# Side-chain changes in a minibinder against a bacterial PAS domain S-box protein

Target, a bacterial PAS domain S-box protein: MVSFRDITERKRVEEDLRLAASAFESHEAITITDPNGVVLRVNEAFTSITGYTAEEIVGKHSRVLSSGQQSKAFYRKMWQVLLEKGVWEGEIVNRRKDGEAYPEWLGITAVKNEAGETTHYVGHFQDITERKRAASKIERQAYYDALTDLPNRRFIYDQLQKALSRCKRHGHTGALLFLDVDHFKVINDSLGH

Starting binder: MTEEEKNKLAESAVERAIEKGLVSNVSESPGRKVFVFFIDNTLYVFIKKGDRYFANPFPLEKQ

A model of the two together, with the target as the first chain:
């Protein structure tokens, strides 16, 4: 027996989902496809990242975003996981409308009906170009002298520490040579002794 | 509505919707969960990253 309270509570939850969904704007691109991968909907972030308008992409297969850098075997594995698990995620390289290849983090989620049949795929991705550039800049600032473009003292010590660890594991002896243009100095250090 | 209030609304709505059996799918990966609800021919996509929610509605044409 369904009561007025049960129906009211369900409708209240549905209203809260609508309100919550409209309160945000995703900064990730989102695509909705049919079971064959044909695009049905995209959000504004999709257009900002890819350069394709909804009018240009709706009705086309999502493969139009491909850069060609993933093999057929890659897509077969992705499809197999997606069919088996209902979800897949990974880093791929796609291509914008202007032809620029870019790295993205892609997630795909299958939407299934009560019979277990896939009715839609939800793709969501973010452009990770700036994340990769920032990581490279931080690494460079941490390990290179901005004026000379030579490795800094931290880089040298880190490499020395790694070399010392390898020497200890293998029982080898190493030497460190320190050169100065104005004053020549040889520093010999026996590792493993 | 503050960002914190929006976030609490999304968390509460998603949790209650799951309890009512409204979720179509949930995918989970390190640092991310995606919740999909299909209600009245609209797909609602919620993405949880850490403690933060993001979402979009997608009205669909009837088949």
């Amino acid at each position: 027996m369904v009561s007025f309270r049960d129906i009211t509570e369900r409708k209240r939850v549905e209203e809260d989902l609508r309100l919550a969904a409209s309160a945000f704007e995703s900064h990730e691109a989102i695509t909705i496809t049919d079971p064959n991968g044909v695009v049905l909907r995209v959000n504004e972030a999709f257009t900002s990242i890819t350069g394709y308008t909804a009018e240009e992409i709706v009705g086309k297969h999502s493969r139009v975003l491909s850069s060609g850098q993933q093999s057929k075997a890659f897509y077969r594995k992705m499809w197999q996981v997606l069919l088996e698990k209902g979800v897949w995620e990974g880093e791929i390289v796609n291509r914008r409308k202007d032809g620029e290849a870019y790295p993205e983090w892609l997630g795909i989620t299958a939407v299934k009906n009560e019979a277990g049949e896939t009715t839609h795929y939800v793709g969501h991705f973010q452009d990770i170009t700036e994340r990769k550039r920032a990581a490279s800049k931080i690494e460079r600032q941490a390990y290179y002298d901005a004026l000379t473009d030579l490795p800094n003292r931290r880089f040298i010590y880190d490499q020395l520490q790694k070399a010392l660890s390898r020497c200890k594991r293998h029982g080898h002896t190493g030497a460190l040579l320190f050169l100065d243009v104005d004053h020549f100095k040889v520093i010999n250090d026996s590792l493993g002794h | 509505m503050t960002e914190e209030e929006k976030n609490k609304l999304a968390e509460s709505a998603v949790e209650r919707a799951i309890e009512k059996g409204l979720v179509s799918n949930v995918s989970e990966s390190p640092g991310r969960k995606v919740f999909v609800f299909f209600i009245d021919n609209t797909l609602y996509v919620f993405i949880k990253k850490g403690d933060r929610y993001f979402a979009n509605p997608f009205p669909l044409e009837k088949q």

All structures and binding outcomes were computed with a model rather than measured.

## 1. Binder positions 17, 40 and 58

With Ala17→Ser, Asp40→Gln and Phe58→Gln, the binder ranked far lower than the starting design, which remained the baseline. No reliable pose emerged. Phe58 had lain against target Ile30, Ile32, Arg41, Val42 and Asn43, so losing its ring may have outweighed any relief from removing Asp40's charge near target Glu14.

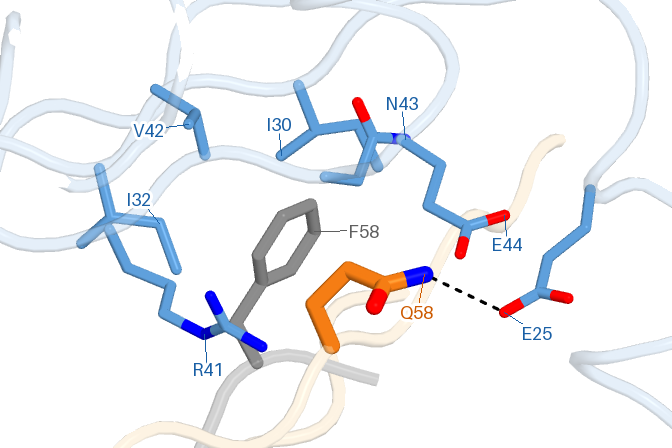
Phe58→Gln near target Ile30, Ile32 and Arg41, with the old side chain gray, the new one orange and target residues blue. Here and below, any dashes link polar atoms that lie close in one sampled model; the text counts only contacts that most of the models share.

## 2. Binder positions 13, 17 and 22

Ala13→Asn, Ala17→Val and Leu22→Tyr also ranked far lower. Both alanines, in the binder's helix, had touched target Leu17. Val17 still did, but Asn13 met only target Asp16, while loop residue 22 shifted from target Arg10 to Val13. The closely apposed helices may have accommodated larger side chains poorly.

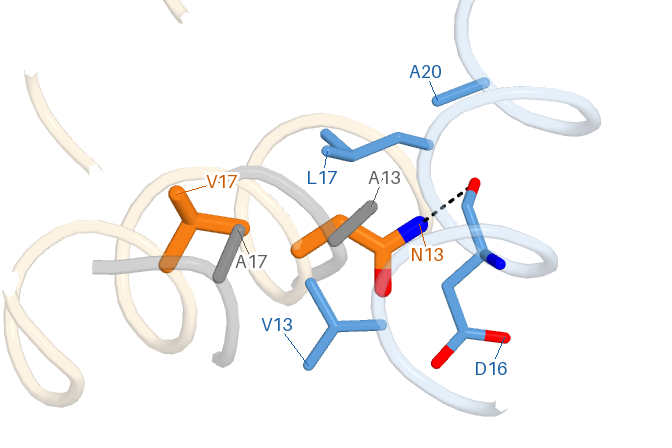
Ala13→Asn and Ala17→Val beside target Asp16 and Leu17.

## 3. Binder positions 25 and 55

Combining Asn25→Ala with Ala55→Tyr placed the design far below the baseline. In the fourth strand, Tyr55 extended alanine's contact with target Ala21 to Ala20 and Phe24. Ala25, however, lost the first strand's hydrogen bond to the backbone of target Ala110, a possible anchor.

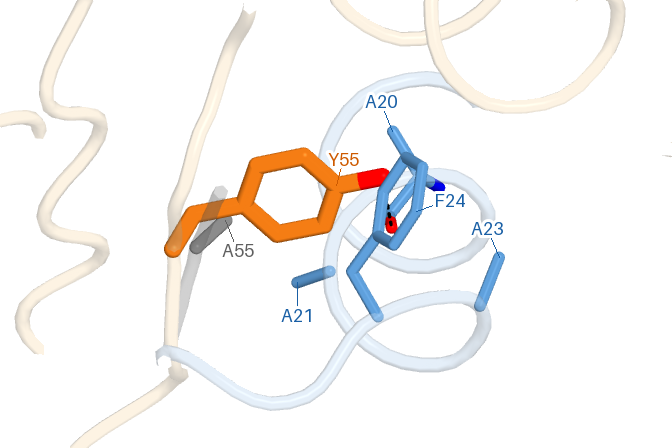
Ala55→Tyr beside target Ala20, Ala21 and Phe24.

## 4. Binder positions 44 and 45

The ranking fell steeply with Tyr44→Glu and Val45→Thr. In the third strand, Glu44 retained target Arg18 but lost Ala21, and Thr45 left target Ile30 and Val122 for His124. Polar groups were probably poor replacements against these nonpolar surfaces.

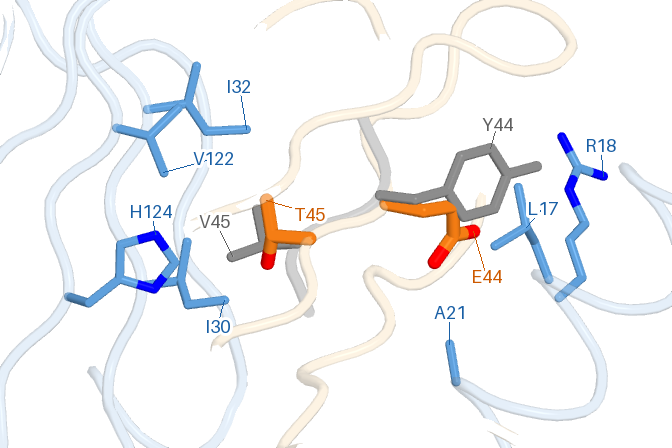
Tyr44→Glu and Val45→Thr among target Arg18, Ala21, Ile30, Val122 and His124.

## 5. Binder positions 45, 47 and 60

A variant carrying Val45→Lys, Ile47→Arg and Leu60→Phe ranked far lower. Lys45 likewise abandoned target Ile30 and Val122, hydrogen-bonding to His124 instead. Arg47 formed a salt bridge with target Glu28, but binder Arg32 lost its own, suggesting an exchange with little gain. Loop residue 60 moved from target His120 to Ile32 and Arg41.

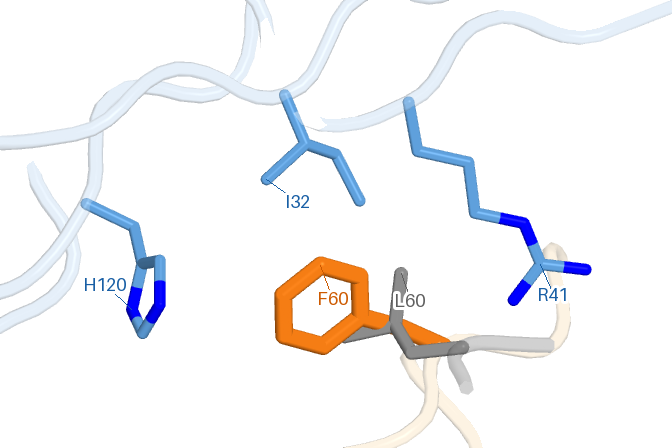
Leu60→Phe near target Ile32, Arg41 and His120, with the old binder superimposed on the new pose.

## 6. Binder positions 10 and 22

Ala10→Leu with Leu22→Met ranked lower. Leu10 reached target Ala20 as well as Phe24, and Met22 traded target Arg10 for Val13 and Glu14. Binder Lys6 and Leu9 lost contact with target Ala23 and Leu19, respectively, perhaps because added bulk displaced the helix.

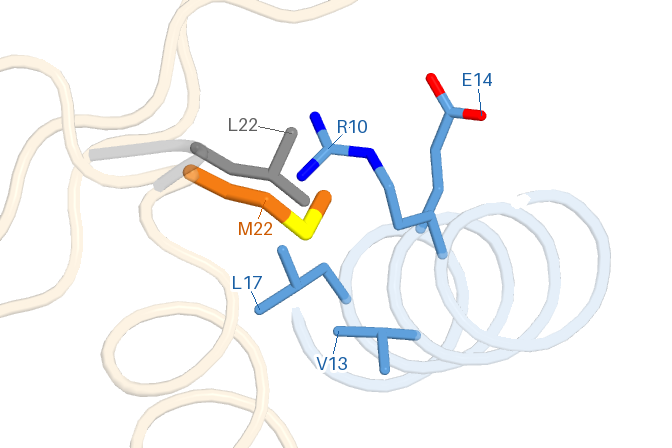
Leu22→Met near target Arg10, Val13 and Glu14.

## 7. Binder positions 55 and 61

Introducing Ala55→Met and Glu61→Tyr lowered the ranking sharply. Met55 spread across target Ala20, Ala21 and Phe24, while binder Ala10 lost Phe24, hinting at crowding. Glu61 had only grazed target Arg41, and Tyr61 found no lasting partner.

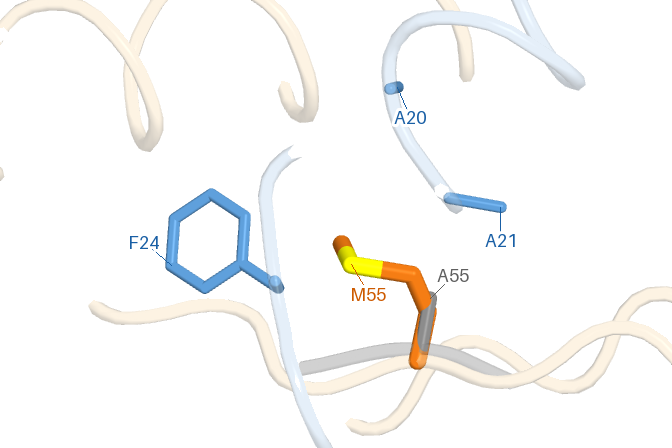
Ala55→Met against target Ala20, Ala21 and Phe24.

## 8. Binder positions 34 and 38

Val34→Asp and Phe38→Tyr together ranked far lower. In the second strand, Asp34 replaced packing against target His124 with a hydrogen bond, and Tyr38 lost phenylalanine's contact with target His120. The cost of taking polar groups out of water may have exceeded the new bond's value.

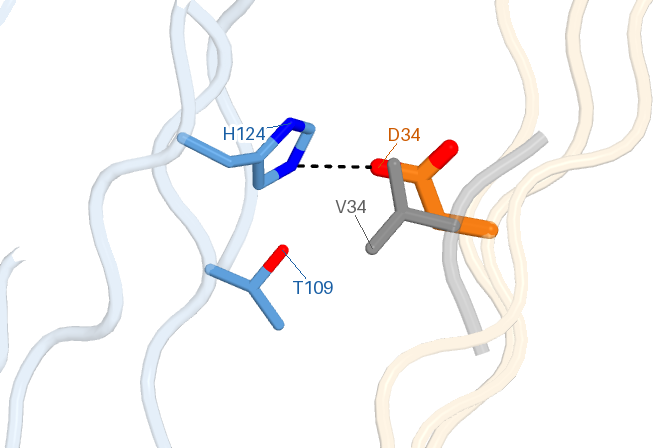
Val34→Asp near target Thr109 and His124.

## 9. Binder positions 49 and 55

The baseline also ranked far above the variant with Lys49→Arg and Ala55→Pro. Arg49 preserved the salt bridge to target Glu28 but not the hydrogen bond to Gln126. Pro55 touched target Ala20, Ala21 and Phe24, although proline, lacking an amide hydrogen, may have disturbed the strand.

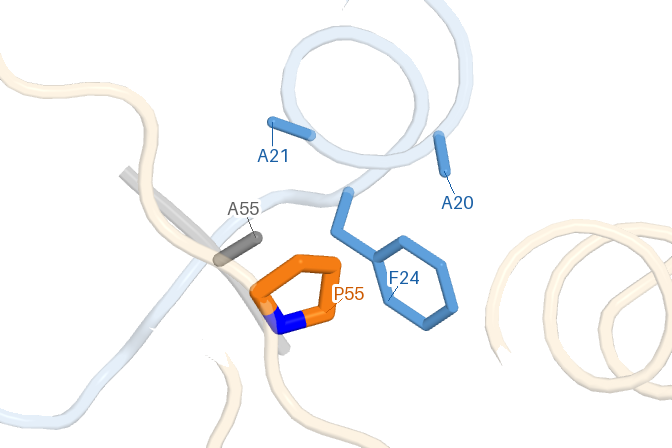
Ala55→Pro beside target Ala20, Ala21 and Phe24.

## 10. Binder positions 30 and 34

Pro30→Arg with Val34→Phe ranked higher and became the baseline. Where proline had merely brushed target Glu89, loop residue Arg30 lay against target Trp105, despite the like charge of nearby Arg131. Phe34 kept target His124 and added Glu28, and binder Ser29 gained a hydrogen bond to Trp105. Arginine and phenylalanine both suit aromatic partners, so either might have offset binder Lys49's lost salt bridge to Glu28.

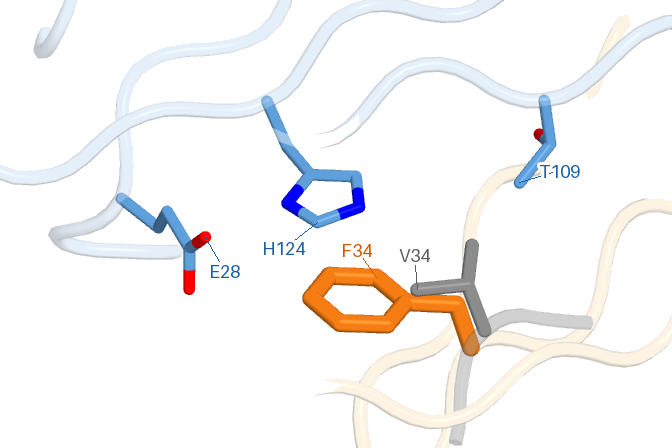
Val34→Phe near target Glu28, Thr109 and His124.

## 11. Binder positions 7, 43 and 54

Adding Asn7→Arg, Leu43→Ile and Phe54→Glu raised the ranking, and this design replaced the baseline. Phe54 had simply rested on target Ser26, whereas Glu54 hydrogen-bonded to Ser26 and His27, including the latter's backbone. A carboxylate plausibly suited this polar loop, although its contribution was not isolated.

Ile43 retained target Ile32 and His120 while exchanging Val122 for Val111, and residue 7 still scarcely reached target Phe24. Binder Lys6, Ser24 and Ser27 gained hydrogen bonds to target Ala23, Lys112 and Thr109, respectively.

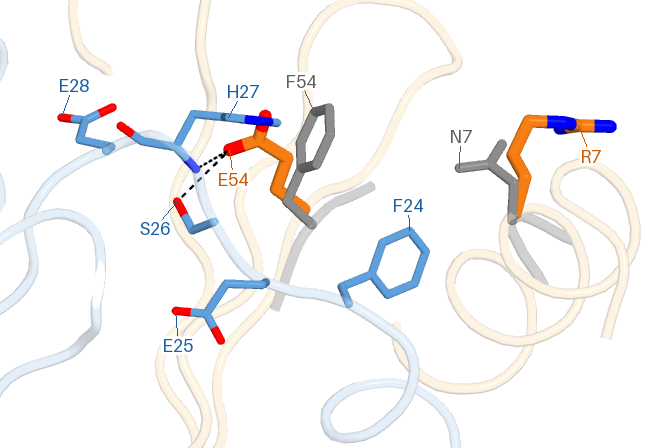
Phe54→Glu and Asn7→Arg near target Phe24, Ser26 and His27.

## 12. Binder positions 20 and 36

Lys20→Ala and Val36→Ile left the ranking essentially unchanged and were not retained. Ala20 lost the salt bridge to target Glu9, but binder Arg16 formed one, possibly compensating. The slightly larger Ile36 touched target Val111 as well as Val122.

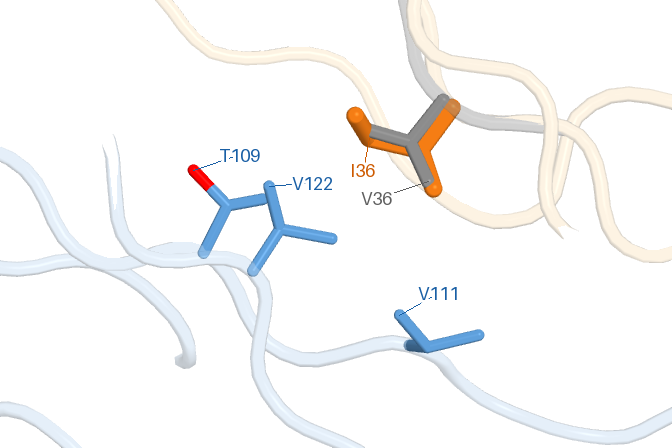
Val36→Ile near target Val111 and Val122.

## 13. Binder positions 13 and 55

With Ala13→Phe and Ala55→Leu, the design ranked far lower. Phe13 added target Ala20 to its contacts, and Leu55 gained target Leu17 and Ala20 but lost Phe24. Binder Leu9 and Ala17 lost their respective contacts with target Leu19 and Leu17, again suggesting crowding along the target helix.

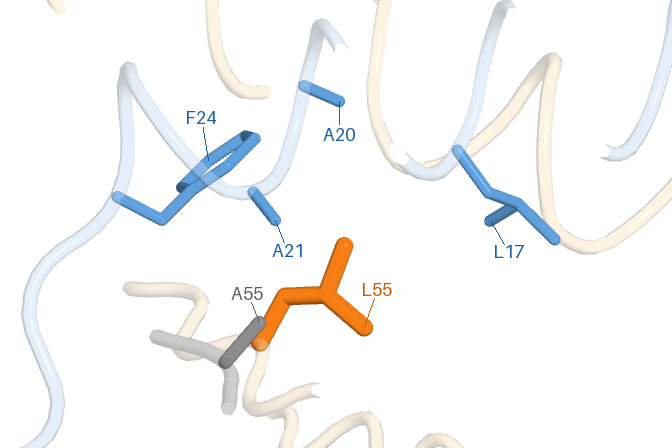
Ala55→Leu among target Leu17, Ala20, Ala21 and Phe24.

## 14. Binder positions 9, 27 and 56

A much lower ranking followed Leu9→Val, Ser27→Ile and Asn56→Trp. The shorter Val9 lost target Asp16 and Leu19. Ile27 lay against target Val87 and Thr109 without serine's hydrogen bond. Trp56 gave up hydrogen bonds to target Glu25, Ser26 and Asn43 and covered the patch used by binder Phe58. Broader packing apparently did not make up for these losses.

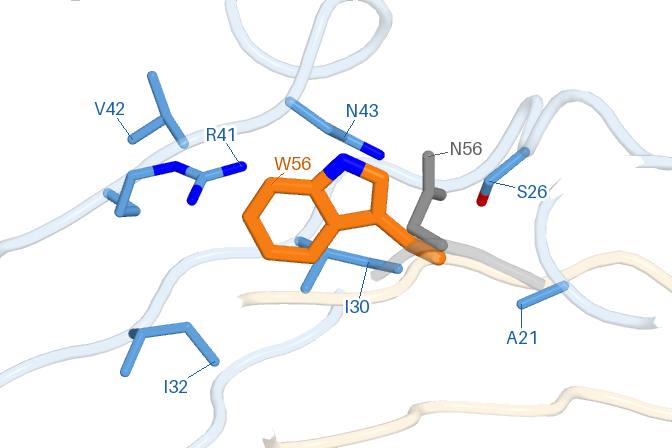
Asn56→Trp near target Ser26, Ile30, Ile32 and Asn43.

## 15. Binder positions 7, 20 and 57

Arg7→Asn, Lys20→Ala and Pro57→Ala ranked about level with the baseline, which was kept. Residue 7 remained peripheral, Ala20 again lost target Glu9, and Ala57 largely withdrew from target Ala21 and Ser22. Binder Ser24 and Ser27 also lost their hydrogen bonds, so none of these contacts appeared essential.

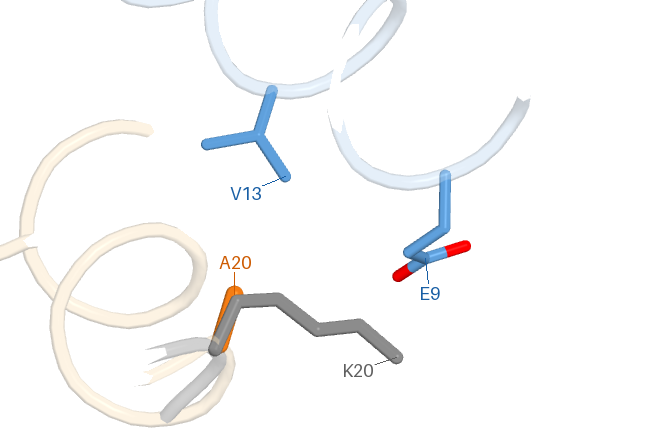
Lys20→Ala near target Glu9 and Val13.

## The resulting design and the target's preferences

The best design came from round 11 and carried Asn7→Arg, Pro30→Arg, Val34→Phe, Leu43→Ile and Phe54→Glu. It ranked far higher than the start, with a confidently predicted interface.

Final binder: MTEEEKRKLAESAVERAIEKGLVSNVSESRGRKFFVFFIDNTIYVFIKKGDRYEANPFPLEKQ

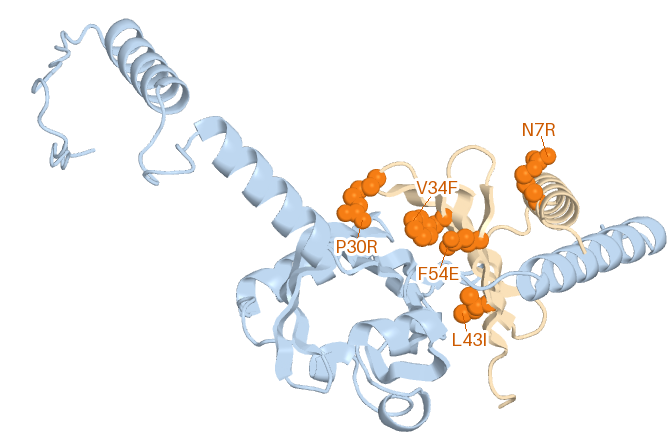
The final complex, with the target pale blue, the binder pale orange and side chains differing from the start as orange spheres.

Because changes were always grouped, preferences at single positions remain inferences. The predictions favor a nonpolar core, with binder Val45 against target Ile30 and Val122, Phe58 against Ile30 and Ile32, and Tyr44 and Phe46 along the target helix. They favor keeping alanine at binder positions 10, 13, 17 and 55, which face that helix and target Phe24.

Around this core, they favor an aromatic ring at binder position 34 beside target His124, arginine at 30 against Trp105, and hydrogen-bonding side chains at 25, 54 and 56. Binder positions 7, 20, 36 and 57 appeared tolerant of the replacements tried. The predictions argue against polar groups in the core, added bulk at the alanines, and exchanging asparagine's hydrogen bonds for nonpolar contact.